# Fitting a nanobody to a helical surface of a thioesterase domain

A surface that mixes small hydrophobic side chains, exposed backbone and charged groups sets a binder two tasks: covering the nonpolar parts closely, and replacing the hydrogen bonds that polar groups lose as water is displaced. Here that surface belongs to a thioesterase domain-containing protein from Geodermatophilaceae, and the binder is a nanobody. However reasonable they seem, the structures and binding effects described are computed, not measured.

Target sequence: MPALSRLVSSRSFPEGWLREGVHAPHFLVVDAVSQVWEEVLIGLGDDLLHPRHLAVVRVAFDYRHEVFVAPGEFEVDVVRIGRTSVELAVRLHRGGRPVVDAQVVLANVDDDRTAAVPLSDRQRAALETIAVPREVPAP

Starting nanobody: QVQLVESGGGLVRTGGSLRLSCAASGSLSDYLAHKWYRQAPGLQREWIATIFSNGFVDYASSVEGRFTGSRENEETVYLYLNNLEPEDTAVYYCEVFARRTIRSYWGQGTQVTVSS

Co-folded model of the target and the binder:
């Protein structure tokens, strides 16, 4: 089973946005999602998976319910590891229910950020800690 | 609240070995990664190894081949330091990256001193 990562943090929104009844504008949700996956990758790999080695090539957001400025739980999973890219699912939960589903596709890039390059075996091994297991011991 | 303790440091001669321990509250499954750093007096803290929750270990080139990280039980991560040299003298720190909070927590460090 993939590891469930959670973040309960008001710091994902500016303090002034923590007023009762205030909708979280889309750009704040994007910012919070970005902070979360960046923090996960830095926490996992430090320099190995640091966002400076990655370029965002696609994001998609599904808003299942209204998002208010408030603490929430984020879940981050690796759903696909390609040759030069990785796809993340970042999900925001409120009260145990999904509120936002985000897809983030990142390309691994060379030091000059001019081209996509293959993920290293080390990068793959680290990403697998939050991916669906491919092998399961016999039940 | 995460409680984290490093241990196993000490005084050892050049060529000797030590085993450092990083014990964080709860079980190892509560953490995605255990990271080892060291800091000699007056120098910047240096990353030396990361033990991932799936058992994979990533090493800095400065210690690869001499240091080994492992997960041997449900509570403690180890760093085996072999063929120690005076340049390895430092305070060694463990950082854990917690699954549920997506935050890092640090221990107080354990001193390693390598004498000639």
């Amino acid at each position: 089973m993939p590891a469930l990562s959670r973040l309960v943090s008001s710091r994902s929104f500016p303090e002034g946005w923590l007023r009762e009844g205030v909708h979280a504008p889309h750009f704040l949700v994007v910012d919070a999602v970005s902070q979360v996956w960046e923090e996960v990758l830095i926490g996992l790999g430090d320099d190995l998976l640091h966002p400076r080695h990655l370029a965002v090539v696609r994001v998609a957001f599904d808003y299942r319910h209204e998002v208010f400025v408030a603490p929430g739980e984020f879940e981050v999973d690796v759903v696909r590891i390609g040759r030069t890219s990785v796809e993340l699912a970042v999900r925001l939960h409120r009260g145990g229910r999904p509120v936002v589903d985000a897809q983030v596709v990142l390309a691994n890039v060379d030091d000059d950020r001019t081209a996509a390059v293959p993920l290293s075996d080390r990068q793959r091994a680290a990403l697998e800690t939050i991916a669906v297991p491919r092998e399961v011991p016999a039940p | 609240q995460v409680q984290l303790v490093e241990s196993g440091g000490g005084l050892v001669r050049t060529g000797g070995s030590l085993r450092l321990s990083c014990a964080a509250s709860g079980s190892l499954s509560d953490y995605l990664a255990h990271k080892w750093y060291r800091q000699a007096p007056g120098l910047q803290r240096e990353w030396i190894a990361t033990i991932f929750s799936n058992g994979f270990v990533d090493y800095a080139s400065s210690v690869e081949g001499r240091f080994t990280g492992s997960r041997e039980n449900e509570e403690t991560v180890y760093l085996y330091l072999n063929n120690l040299e005076p340049e390895d003298t430092a305070v060694y720190y463990c950082e854990v990256f917690a699954r549920r909070t997506i935050r890092s927590y640090w221990g107080q460090g354990t001193q390693v001193t390598v004498s000639s």

Numbering is sequential along each chain and follows no antibody scheme. Initially, the binder's CDR1 and CDR2 loops meet the target helix containing R122 to I130, while all three CDRs reach the target stretch from E39 to L44. Each round edits the working design, the best one so far, and is compared with it.

## Round 1: V57I

V57, in CDR2, has no stable contact with the target. Lengthening it to isoleucine increases predicted affinity, and the edit is kept. I57 makes no lasting contact either, so the interface offers no direct explanation.

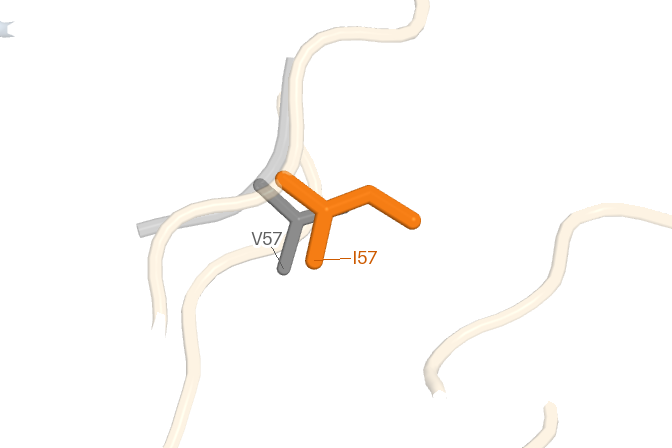
V57I is shown with the old side chain gray and the new one orange; target residues, blue in close-ups, are too distant to appear here. Here and below, any dashes link polar atoms that lie close in one sampled model; the discussion ignores those that don't recur across predictions.

## Round 2: D30R+S53R+F56Y

D30 in CDR1 does not engage the target. In CDR2, S53 grazes target T129, and F56 rests against target R122 and A125. Together the edits are predicted to diminish binding, and they are dropped.

The new side chains behave much like the old. Elsewhere, binder K35 gains a hydrogen bond to the target's I42 backbone and binder R99 a salt bridge to target D77, while binder F97 loses contact with target L44. The lost packing may outweigh the polar gains, but no single edit can be blamed.

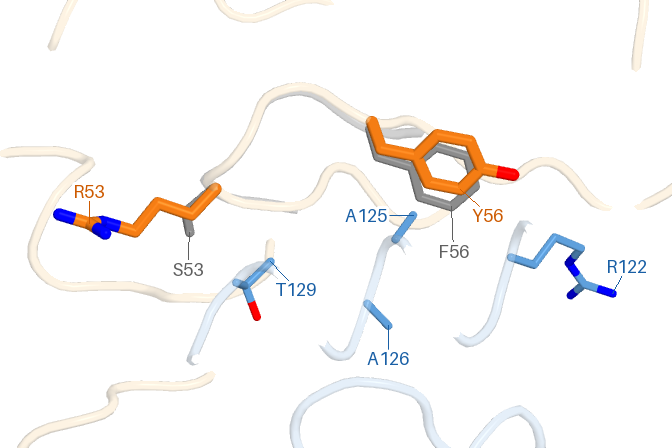
F56Y and S53R appear beside target R122, A125, A126 and T129.

## Round 3: K35R

K35 in CDR1 donates a hydrogen bond to the backbone of target G43 and lies against target D46, forming a salt bridge. The arginine variant is expected to be a much weaker binder, so lysine stays.

The variant cannot be placed reliably on the target. Since the charge is conserved, the likely problem is geometry: a broad guanidinium group may not fit where a compact ammonium group serves both partners.

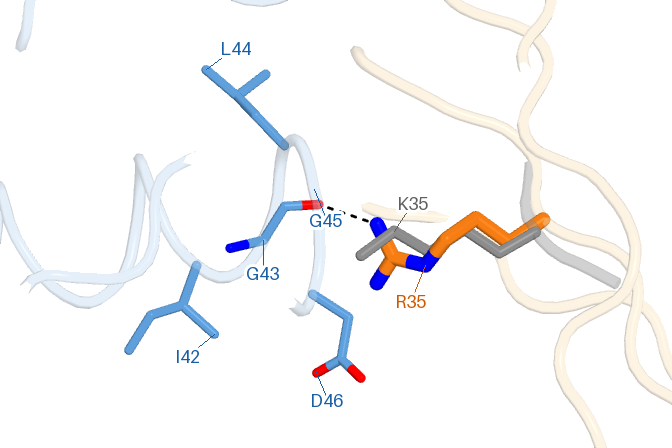
K35R is shown with target I42, G43, L44, G45 and D46.

## Round 4: A33V

A33 in CDR1 makes only glancing contact with target L44. With valine here, the modelled interface deteriorates, and the working design is unchanged.

V33 does settle against L44, and binder E95 no longer lies near the like-charged target D46. Both changes look favorable, so the contacts do not account for the result.

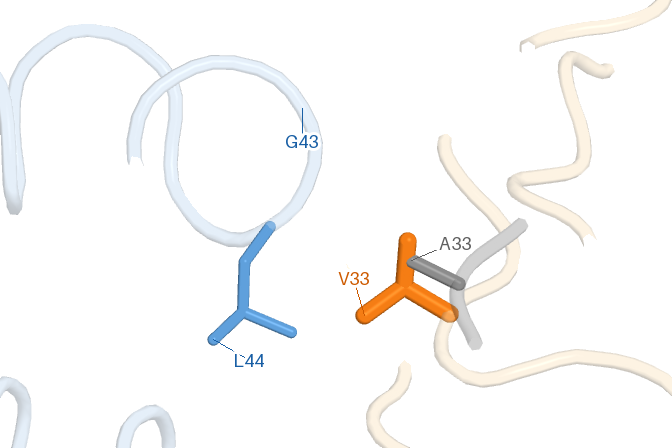
A33V is drawn next to target G43 and L44.

## Round 5: A33V+F52R+F56Y

Binder A33 brushes target L44, F52 in CDR2 covers target L44, A126 and T129, and binder F56 meets target R122 and A125. The combination is predicted to boost binding and becomes the working design.

The nanobody shifts. R52 hydrogen-bonds to the L44 backbone and to T129 while touching A126; V33 contacts L44, and Y56 retains A125. Binder L32 gains packing against target L44 and T129, and binder N54 moves its hydrogen bond from the backbone of target A125 to that of E128. Binder K35 and Y37 lose hydrogen bonds to target G43 and D46, respectively.

Arginine plausibly suits this spot by pairing a nonpolar stem with a hydrogen-bonding tip, although its contribution is not isolated. An edit predicted to be harmful alone, A33V, can evidently belong to a favorable set.

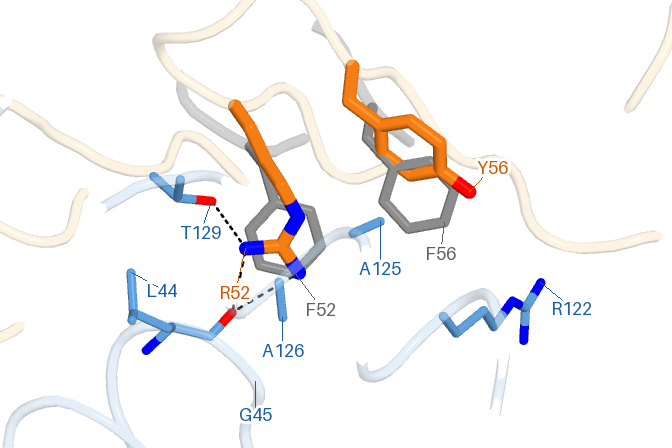
F52R and F56Y are shown among target L44, G45, R122, A125, A126 and T129.

## Round 6: D30E+T50L

Neither D30 in CDR1 nor T50 in CDR2 touches the target consistently. The modelled interface improves with this pair, and both edits carry forward.

E30 and L50 also lack stable target contacts. The pose moves, and target R122 loses its packing with binder D58 and its hydrogen bond to the backbone of binder Y59. These losses do not explain the gain, which may arise within the nanobody.

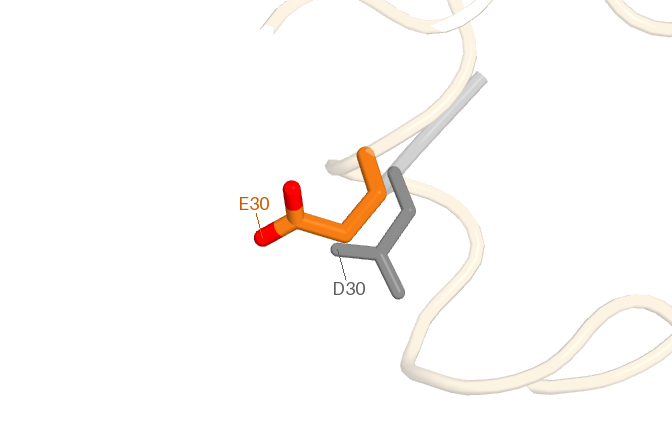
D30E is shown with no target residue near enough to draw.

## Round 7: L28I+R52H+Y56F

L28 in CDR1 has no regular target partner. Binder R52 hydrogen-bonds to the target's L44 backbone and lies along A125, A126 and T129, while binder Y56 touches A125. Predicted affinity decreases sharply, and the set is discarded.

H52 keeps the backbone bond and touches L44 and A126, but not A125 or T129. F56 spreads over target R122, A125 and A126. Binder K35 and Y37 regain hydrogen bonds, whereas binder N54 loses its bond to target E128 and binder I102 leaves target E39. Histidine's shorter reach along the helix may matter, but the three effects cannot be separated.

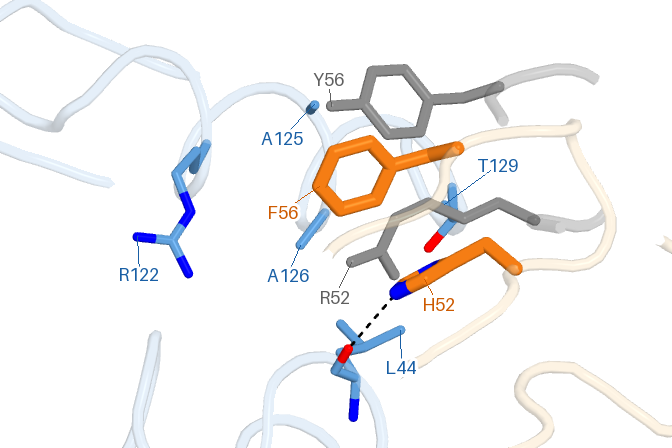
R52H and Y56F appear with target L44, R122, A125, A126 and T129.

## Round 8: Y56I

Binder Y56 leans on target A125. Replacing it with isoleucine is predicted to be very harmful, and tyrosine remains.

I56 still contacts A125, but the pose changes. Phenylalanine and tyrosine have both served here in working designs, suggesting that a flat ring seats against this helix better than a branched aliphatic group.

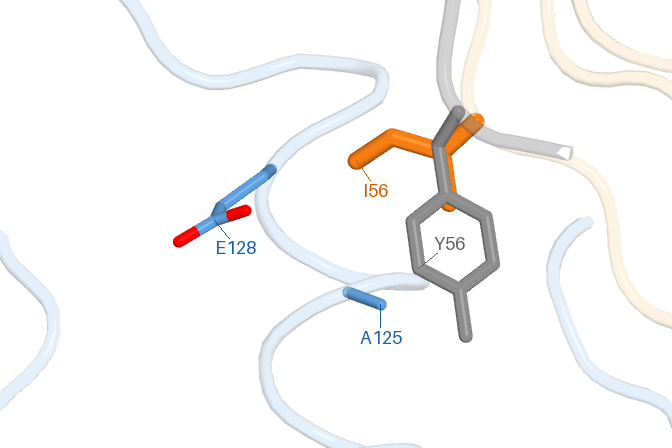
Y56I is drawn beside target A125 and E128.

## Round 9: R100S

R100 in CDR3 forms no persistent target contact. Serine is predicted to be harmless but of no clear benefit, so the working design keeps arginine.

S100 forms a backbone-to-backbone hydrogen bond with target V8. Such a bond needs no particular side chain, and the level outcome suggests that the charge here matters little.

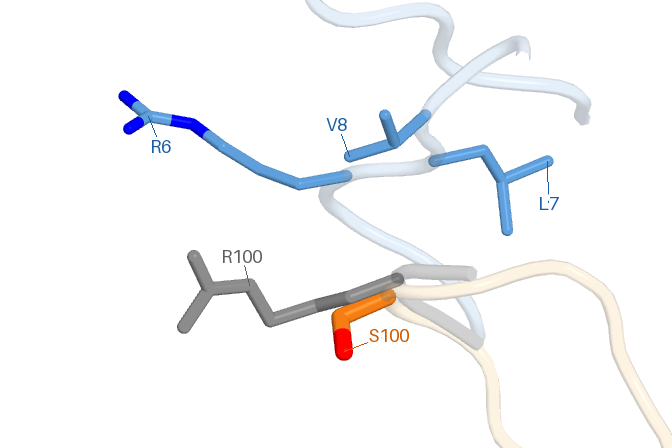
R100S is shown near target R6, L7 and V8.

## Round 10: R52M+T101Y

Binder R52 links the target's L44 backbone with A125, A126 and T129, whereas T101 in CDR3 has no stable partner on the target. The double edit is expected to give a far weaker binder and is not adopted.

No dependable binding arrangement emerges. Methionine is long but cannot donate arginine's side-chain hydrogen bonds; that loss, the bulk of Y101, or both could be responsible.

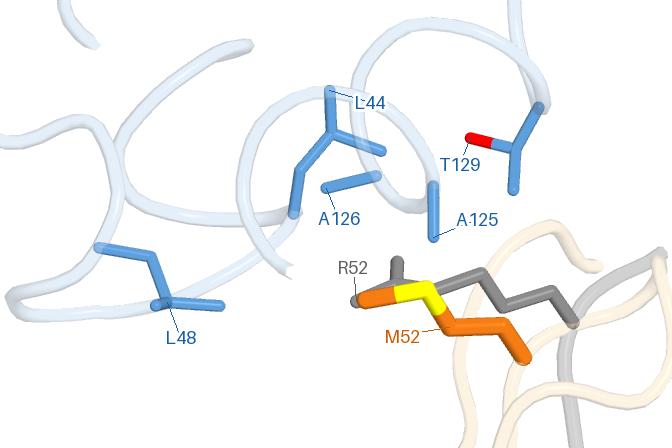
R52M appears with target L44, L48, A125, A126 and T129.

## Round 11: T101I

Binder T101, which lacks a lasting target contact, now changes alone. Isoleucine is predicted to diminish binding greatly, and threonine is retained.

I101 does not engage the target either. Binder K35 gains a hydrogen bond to the backbone of target G43, and binder N54 loses one to that of target E128, an exchange that hardly explains so large an effect. A small polar residue may help shape CDR3, which would also fit the result with Y101.

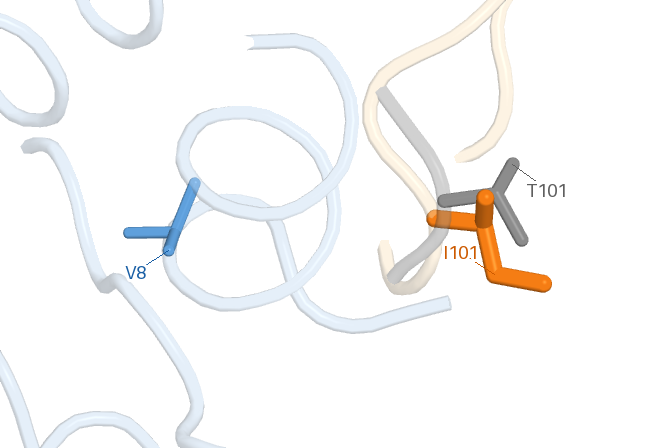
T101I is drawn with target V8.

## Round 12: L32I

L32 in CDR1 spans target L44, T129 and I130. With its isomer isoleucine, the modelled interface deteriorates markedly, so leucine stays.

I32 reaches only L44, and binder K35 and N54 change as in the previous round. Branching closer to the backbone probably keeps the side chain from bridging the two target helices, even though its hydrophobicity is similar.

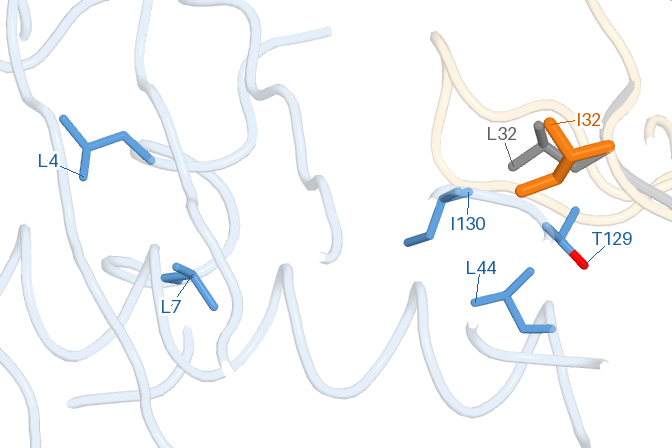
L32I is shown among target L4, L7, L44, T129 and I130.

## Round 13: F97V

F97 in CDR3 lies over target V40 and G43. Valine brings a large decrease in predicted affinity and is rejected.

V97 only skims G43. The pose shifts, binder L32 loses target T129 and I130, and binder V33 loses target L44. Glycine leaves a shallow space on the helix that a ring can cover, and filling it probably steadies the neighboring contacts.

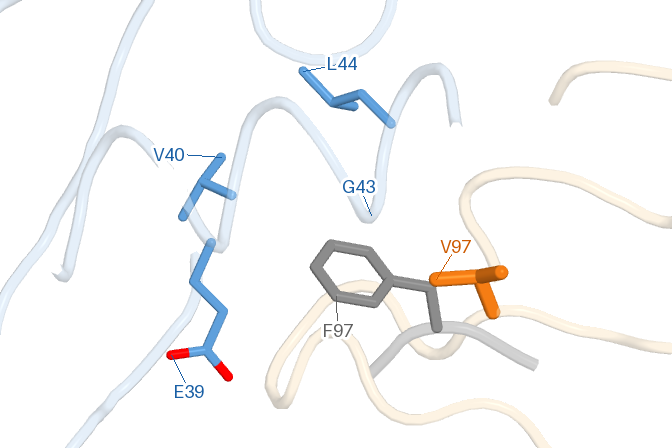
F97V appears beside target E39, V40, G43 and L44.

## Round 14: L28N

L28 in CDR1 makes no consistent contact with the target. The asparagine variant is expected to be a stronger binder and becomes the working design.

N28 has no stable target partner either. However, binder K35 and R99 gain hydrogen bonds to the backbones of target G43 and V76, respectively, while binder V33 loses its packing against target L44. The effect appears indirect, perhaps through a change in the conformation CDR1 prefers.

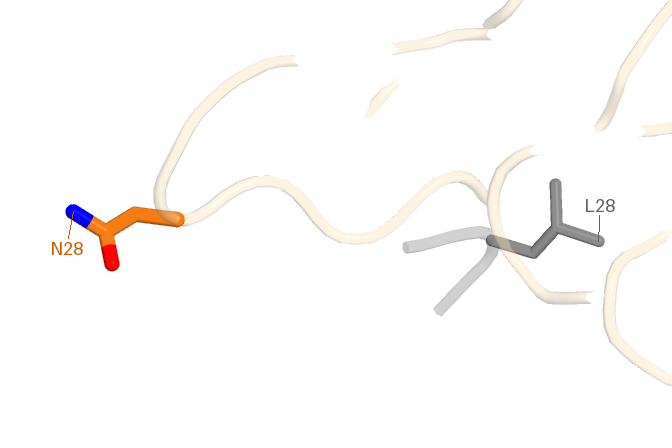
L28N is shown with the old binder overlaid on the new pose and no target residue close enough to draw.

## Round 15: L32S+R99M

Binder L32 contacts target L44, T129 and I130. R99 in CDR3 hydrogen-bonds to the target's V76 backbone and forms a salt bridge with D77. This pair of edits is predicted to be severely harmful, and neither is kept.

The variant has no reliably modelled position on the target. Serine gives up leucine's hydrophobic reach, and methionine gives up arginine's charge and hydrogen-bond donors, so either could contribute.

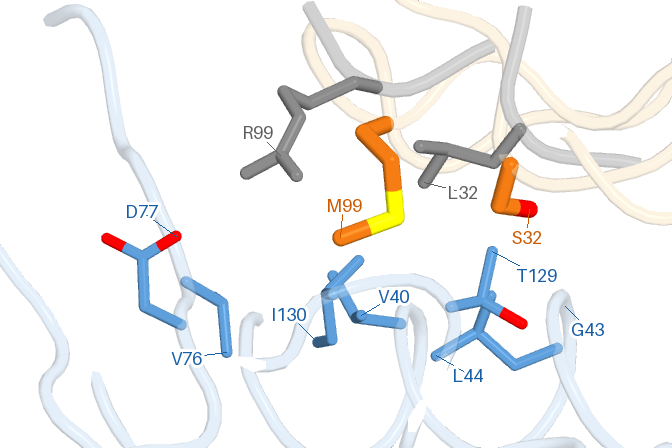
R99M and L32S are overlaid on the earlier design's pose, with target V40, G43, L44, V76, D77, T129 and I130.

## The final design: L28N+D30E+A33V+T50L+F52R+F56Y+V57I

The best design overall comes from round 14. Its interface is modelled with confidence, and it is expected to be a much stronger binder than the starting nanobody.

Final sequence: QVQLVESGGGLVRTGGSLRLSCAASGSNSEYLVHKWYRQAPGLQREWIALIRSNGYIDYASSVEGRFTGSRENEETVYLYLNNLEPEDTAVYYCEVFARRTIRSYWGQGTQVTVSS

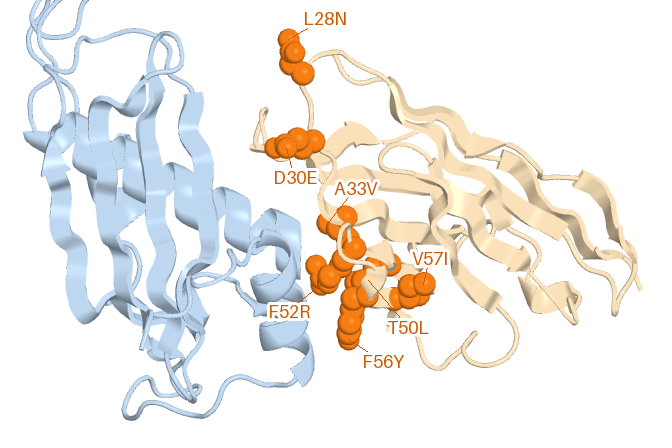
The final complex is shown with the target pale blue, the binder pale orange and the side chains that differ from the start as orange spheres.

## What this target wants from a binder

The predictions favor closely shaped packing against the target's helices. That means leucine at binder position 32 to bridge target L44, T129 and I130, phenylalanine at 97 over target V40 and G43, and an aromatic ring at 56 against target A125. Binder I102 extends this packing to target E39, V40 and F74, although no alternative is tested there.

They also favor long, positive side chains that reach exposed target backbone. Binder K35 joins target G43 and D46, binder R52 links the target's L44 backbone to the helix around A126, and binder R99 joins target V76 and D77. Support for the two arginines comes only from combined edits. Binder D58, never varied, supplies the opposite charge for target R122.

The predictions argue against β-branched replacements at binder positions 32, 56 and 97, arginine at 35, and larger hydrophobic residues at 101. Chemical similarity is a poor guide to what these positions tolerate. Positions without stable target contacts, such as 28 and 57, also deserve attention, because edits there can increase predicted affinity.